Mutations of a nanobody against a phosphopantetheine attachment site protein

The target is a phosphopantetheine attachment site protein from Noviherbaspirillum humi, or possibly one domain of it.

Target sequence: MTTTADLDPGLLAQVGTLLVHVLGLQKDECALRAETPLLHHLPQLDSMGVMQLLTALEEQFGIAVDDSDISSATFETLGSLTAYVAAARQA

Starting nanobody (VHH) sequence: QVQLQESGGGLVQAGGSLRLSCKASGILISRYIMTWYRQAPGKERELVALILADGYAFTVDSVKGRFTISRDNVQNTVYLEMNNLKPEDTAVYYCNARHFKLGVQYWGQGTQVTVSS

Numbering is sequential along each chain and follows no antibody scheme. The site spans helices and loops, with a nonpolar patch (Val50, Met51, Leu54), several acidic residues (Asp46, Glu58, Asp66, Asp67) and hydrogen-bonding serines (Ser47, Ser72). All structures and changes in binding described here are computed predictions, unconfirmed by measurement. Each design is made from the best so far, the incumbent, and compared with it.

Thr35Val/Phe58Tyr is evaluated for its effect on binding, and the prediction is strongly unfavorable. In the starting binder, Thr35 of CDR1 grazes target Met51, while Phe58 of CDR2 lies against target Leu39, Asp46, Ser47 and Val50. The mutant cannot be placed reliably on the target. An added hydroxyl may suit the partly nonpolar surroundings of position 58 poorly, but either mutation could be responsible.

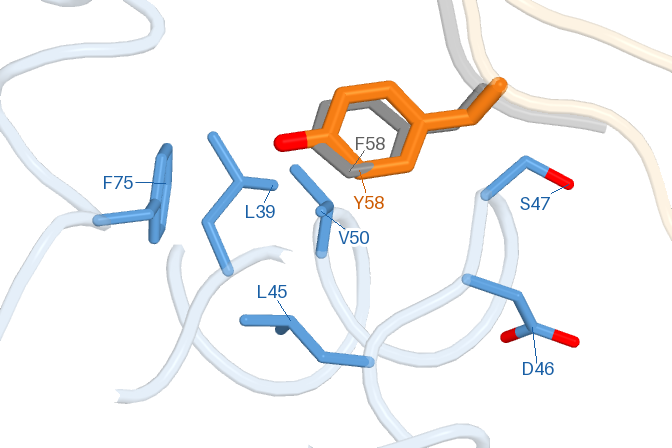
Phe58Tyr is shown with the old side chain in gray, the new in orange, and target residues including Leu39, Asp46, Ser47 and Val50 in blue. Throughout, dashed lines are the polar contacts of just the one model drawn; the discussion ignores those that don't recur across predictions.

Tyr56Leu, in CDR2, falls below the incumbent in predicted binding. The tyrosine contacts target Leu39, His40 and Ser72 and hydrogen-bonds to His40. Leucine yields no dependable model of the complex, though a purely nonpolar side chain may be a poor match for this partly polar spot.

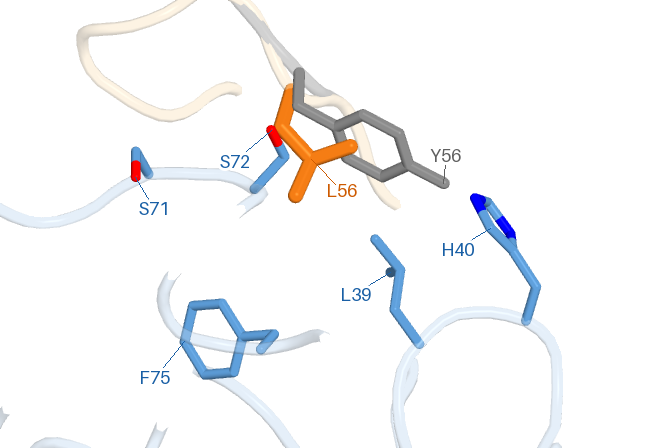
Tyr56Leu is shown near target Leu39, His40 and Ser72.

Compared with the incumbent, the binder carrying Tyr56Ser shows essentially no change in predicted affinity. Serine gives up target Leu39 and His40 but hydrogen-bonds to the backbone and side chain of target Ser72, while binder Asp54 loses both its bonds to that residue. The exchange appears roughly even, suggesting that the ring is dispensable. The mutation is not carried forward.

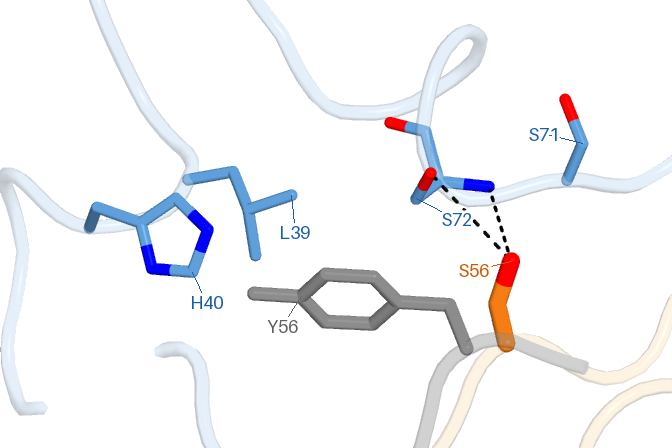
Tyr56Ser is shown with target Leu39, His40, Ser71 and Ser72.

For Thr59Leu, in CDR2, the computed effect on binding is unfavorable. Thr59 forms a backbone-to-backbone hydrogen bond with target Ser47, and the mutant's placement is uncertain. Leucine has the same backbone groups, so the contact alone does not explain the result; the β-branched threonine may help hold the strand in position.

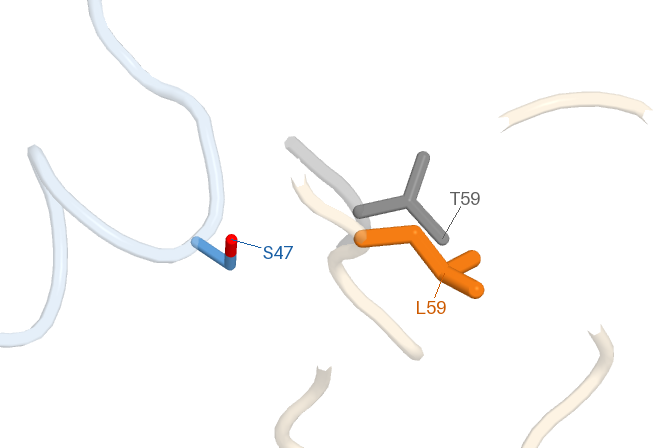
Thr59Leu is shown beside target Ser47.

Leu50Gln/Leu52Val places far below the incumbent in predicted binding. Both leucines belong to CDR2: Leu50 rests on target Ser47, Val50 and Met51, and Leu52 on target Ser71 and Phe75. No trustworthy bound arrangement emerges for the mutant. A polar amide against the nonpolar patch and a shorter reach at position 52 are both plausible costs, which this design cannot separate.

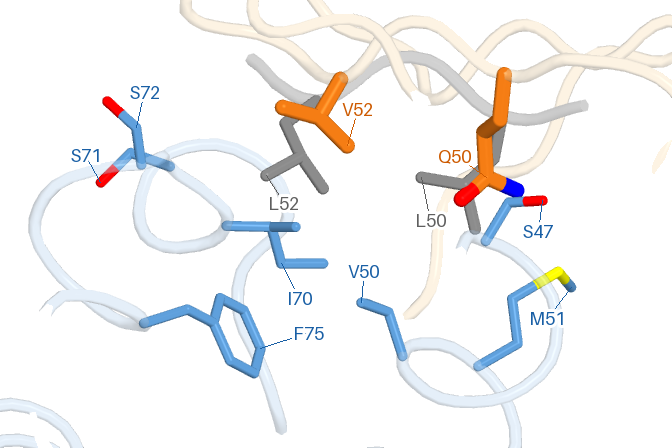
Leu50Gln/Leu52Val is shown with target Ser47, Val50, Met51, Ser71 and Phe75.

The binder carrying Phe100Lys, in CDR3, has about the same predicted affinity as the incumbent. Phenylalanine lies across target Met51, Leu54, Thr55, Glu58 and Asp67. Lysine gives up most of this packing but keeps the backbone hydrogen bond to Asp67 and forms a salt bridge with Glu58, while binder Arg98 gains one with Asp67. Charge pairing seems to offset the lost nonpolar contact. The incumbent keeps Phe100.

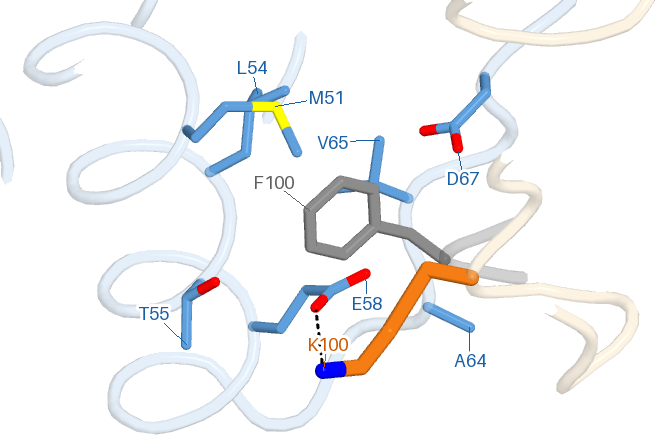
Phe100Lys is shown with target Met51, Leu54, Glu58 and Asp67.

The predicted effect of Tyr56Lys/Lys101Tyr on binding is strongly unfavorable. Lys101 of CDR3 lies along target Ala64, Val65 and Asp66 and forms a salt bridge with Asp66. The pair removes both that positive charge and the tyrosine bonded to target His40. Either loss could matter, and the mutant complex is too uncertain to interpret.

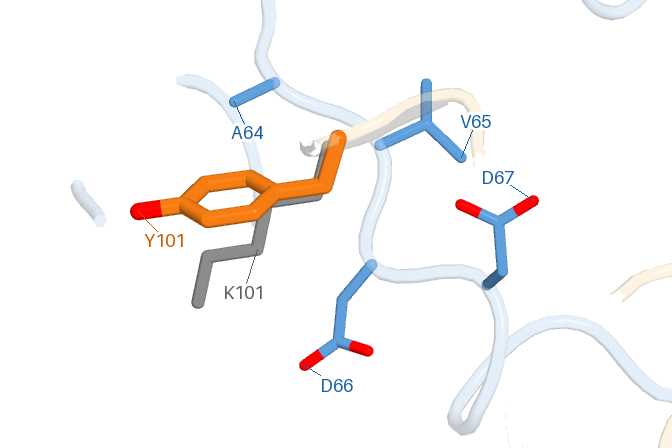
Lys101Tyr is shown with target Ala64, Val65, Asp66 and Asp67.

His99Ser, in CDR3, ranks above the incumbent in predicted binding and is carried forward. Histidine both presses against target Asp67 and hydrogen-bonds to it, whereas serine keeps only the bond. Elsewhere, binder Leu47 gains contact with target Met48, and binder Leu52 with target Ile70. A compact donor may satisfy the carboxylate while letting the rest of the interface settle.

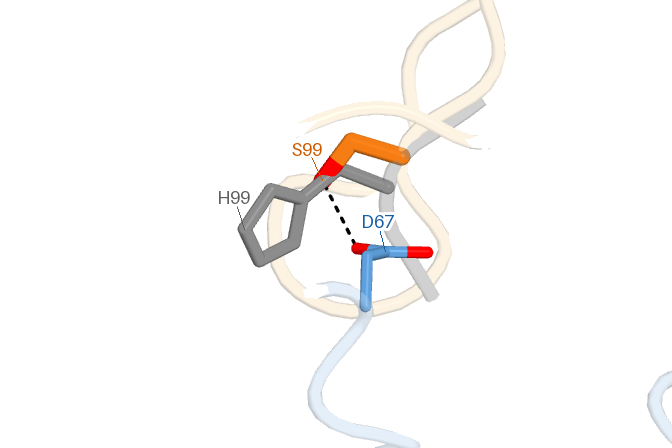
His99Ser is shown beside target Asp67.

Relative to the new incumbent, Ser99Thr/Lys101Asp shows a large loss of predicted affinity. Ser99 bonds to target Asp67 and Lys101 pairs with target Asp66, but the mutant has no reliably modelled contacts. Aspartate would probably be repelled by these acidic neighbors, although the extra methyl group at position 99 may also contribute.

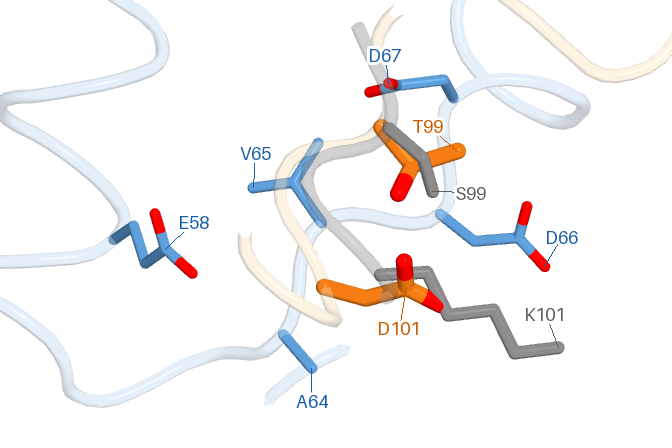
Ser99Thr/Lys101Asp is shown with target Glu58, Val65, Asp66 and Asp67.

Ile29Val/Tyr56Thr receives a favorable binding prediction and becomes the incumbent. Position 29, in CDR1, makes no consistent target contact with either side chain. Thr56 touches only target Ser72, leaving Leu39 and His40. Binder framework residue Asp61 gains a backbone hydrogen bond to target Asp46, while binder Ala53 leaves target Ser68 and binder Asp54 loses one bond to Ser72. A small hydroxyl side chain plausibly suits position 56, as serine was tolerated there, but the gain belongs to the pair.

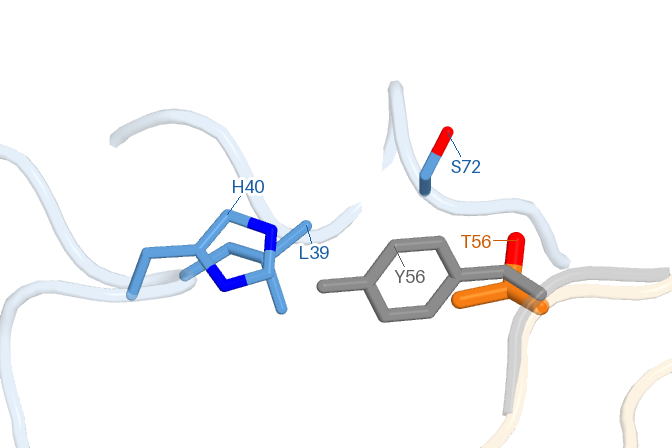
Tyr56Thr is shown with target Leu39, His40 and Ser72.

Predicted binding puts Ile33Leu/Phe100Leu far below the incumbent. Ile33 of CDR1 only brushes target Met51, Leu54 and Asp67, whereas Phe100 now sits against target Met51, Leu54, Glu58 and Val65. The mutant finds no convincing orientation. Leucine at position 100 offers neither the broad ring nor lysine's compensating charge, which may explain the loss, though altered branching at position 33 cannot be excluded.

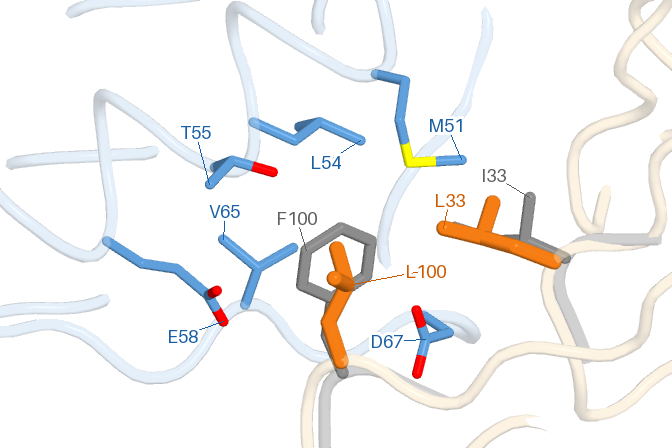
Ile33Leu/Phe100Leu is shown with target Met51, Leu54, Glu58, Val65 and Asp67.

The binder carrying Thr59Ala/Lys101Leu has lower predicted affinity than the incumbent. Ala59 loses the backbone bond to target Ser47 and only skims Asp46 and Ser47. Leu101 keeps its backbone bonds to target Val65 and Asp67 and still touches Asp66, but cannot form the salt bridge. Each mutation thus removes a polar interaction, and either may account for the decline.

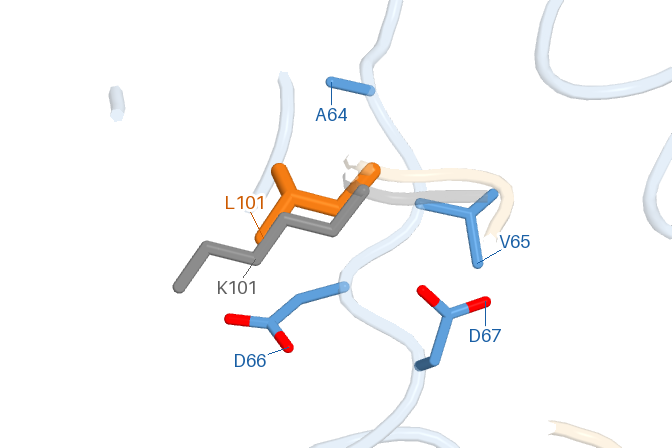
Lys101Leu is shown with target Ala64, Val65, Asp66 and Asp67.

Thr59Trp is evaluated next, and its computed effect on binding is unfavorable. The backbone bond to target Ser47 survives, but binder Leu50 loses contact with target Met51, and binder Asp61 loses its bond to target Asp46. The bulky indole adds no target contact and may disturb the seating of nearby residues.

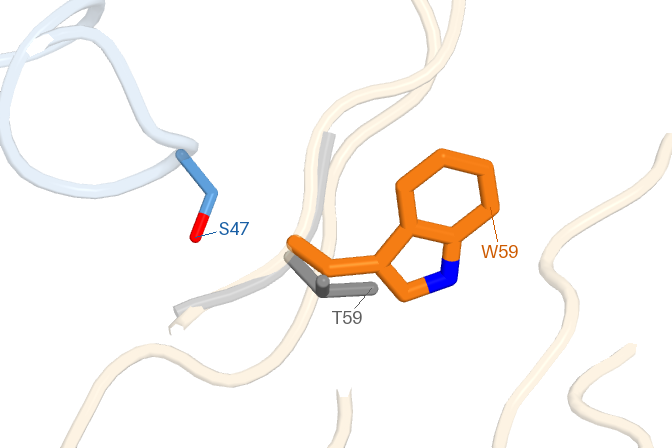
Thr59Trp is shown beside target Ser47.

Phe58Leu places above the incumbent in predicted binding and is retained. Leucine keeps the contacts with target Leu39, Ser47 and Val50 and drops the one with Asp46. Binder Thr59 gains a second hydrogen bond to Ser47, although binder Val48 loses its own and binder Leu50 parts from target Val50. The smaller nonpolar side chain may cover this patch while letting the adjacent backbone fit better against Ser47.

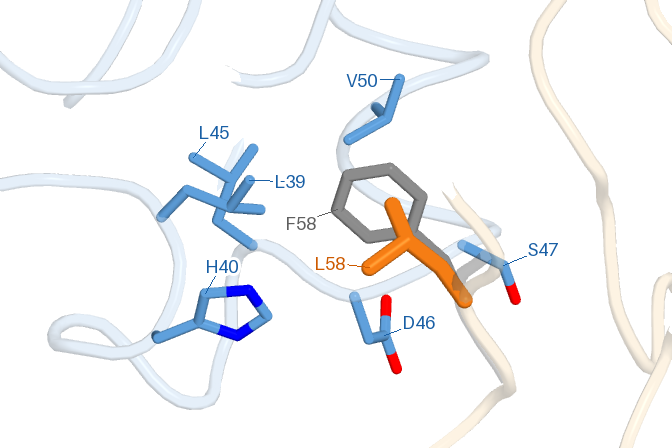
Phe58Leu is shown with target Leu39, Asp46, Ser47 and Val50.

Made on this incumbent, Thr59Leu shows a large loss of predicted affinity. Both of the threonine's hydrogen bonds to target Ser47 disappear, leaving only glancing contact with Asp46 and Ser47, and binder Asp61 loses its bond to target Asp46. Together with the alanine and tryptophan designs, this suggests that threonine supports the local backbone geometry.

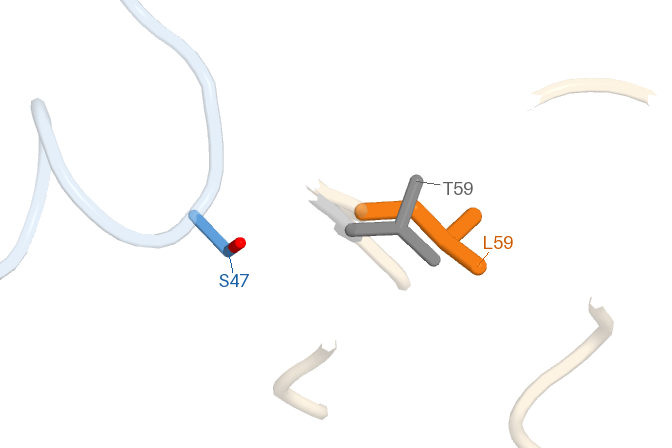
Thr59Leu is shown next to target Ser47.

For Phe100Tyr, the binding prediction is strongly unfavorable. Tyrosine meets the same target residues as phenylalanine (Met51, Leu54, Glu58 and Val65) and keeps the backbone bond to Asp67, so the contacts do not explain the result. One possibility is that the added hydroxyl is buried without a partner.

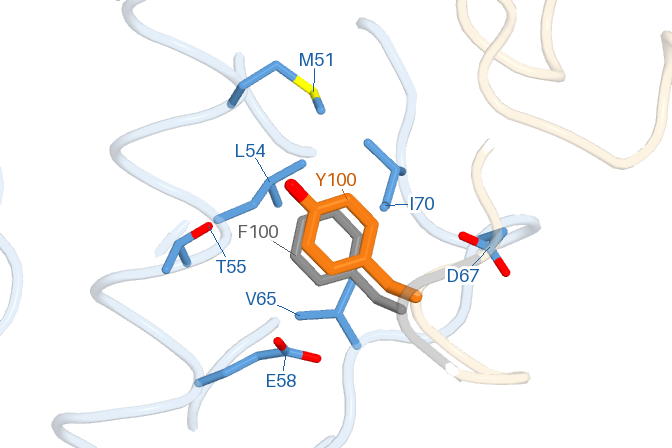
Phe100Tyr is shown with target Met51, Leu54, Glu58, Val65 and Asp67.

The best design overall carries Ile29Val/Tyr56Thr/Phe58Leu/His99Ser. Its predicted binding is far better than that of the starting nanobody, and its interface is modelled with moderate confidence.

Final sequence: QVQLQESGGGLVQAGGSLRLSCKASGILVSRYIMTWYRQAPGKERELVALILADGTALTVDSVKGRFTISRDNVQNTVYLEMNNLKPEDTAVYYCNARSFKLGVQYWGQGTQVTVSS

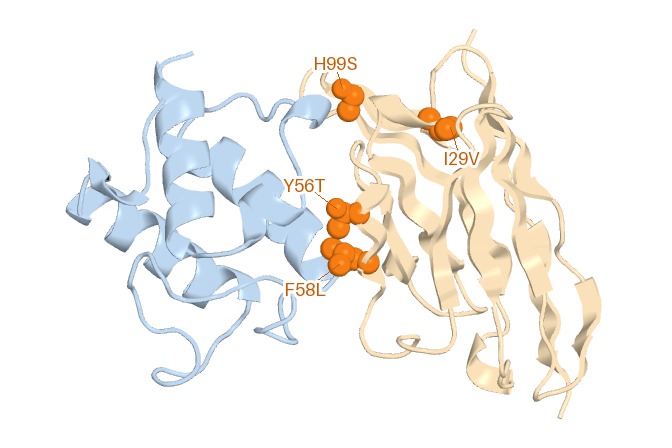
The final complex is shown with the target in pale blue, the binder in pale orange, and side chains that differ from the start as orange spheres.

The predictions favor a binder with leucines at 47, 50 and 58 over the surface formed by target Leu39, Ser47, Met48, Val50 and Met51, and another at 52 against target Ile70 and Ser71. Binder residues 59 to 61 add backbone hydrogen bonds to target Asp46 and Ser47, with threonine preferred at 59 over the larger leucine and tryptophan. Near target Ser72, binder Asp54 supplies a hydrogen bond, and position 56 accepts small hydroxyl side chains better than leucine.

In CDR3, the predictions favor a small donor at 99 for target Asp67, phenylalanine at 100 against target Met51 and Leu54, and lysine at 101 for target Asp66. At 100, lysine is roughly equivalent in the starting binder, whereas tyrosine is strongly disfavored. On the weaker evidence of paired mutations, they also argue against a polar residue at 50, tyrosine at 58, alanine at 59, leucine at 100, and removing or reversing the charge at 101.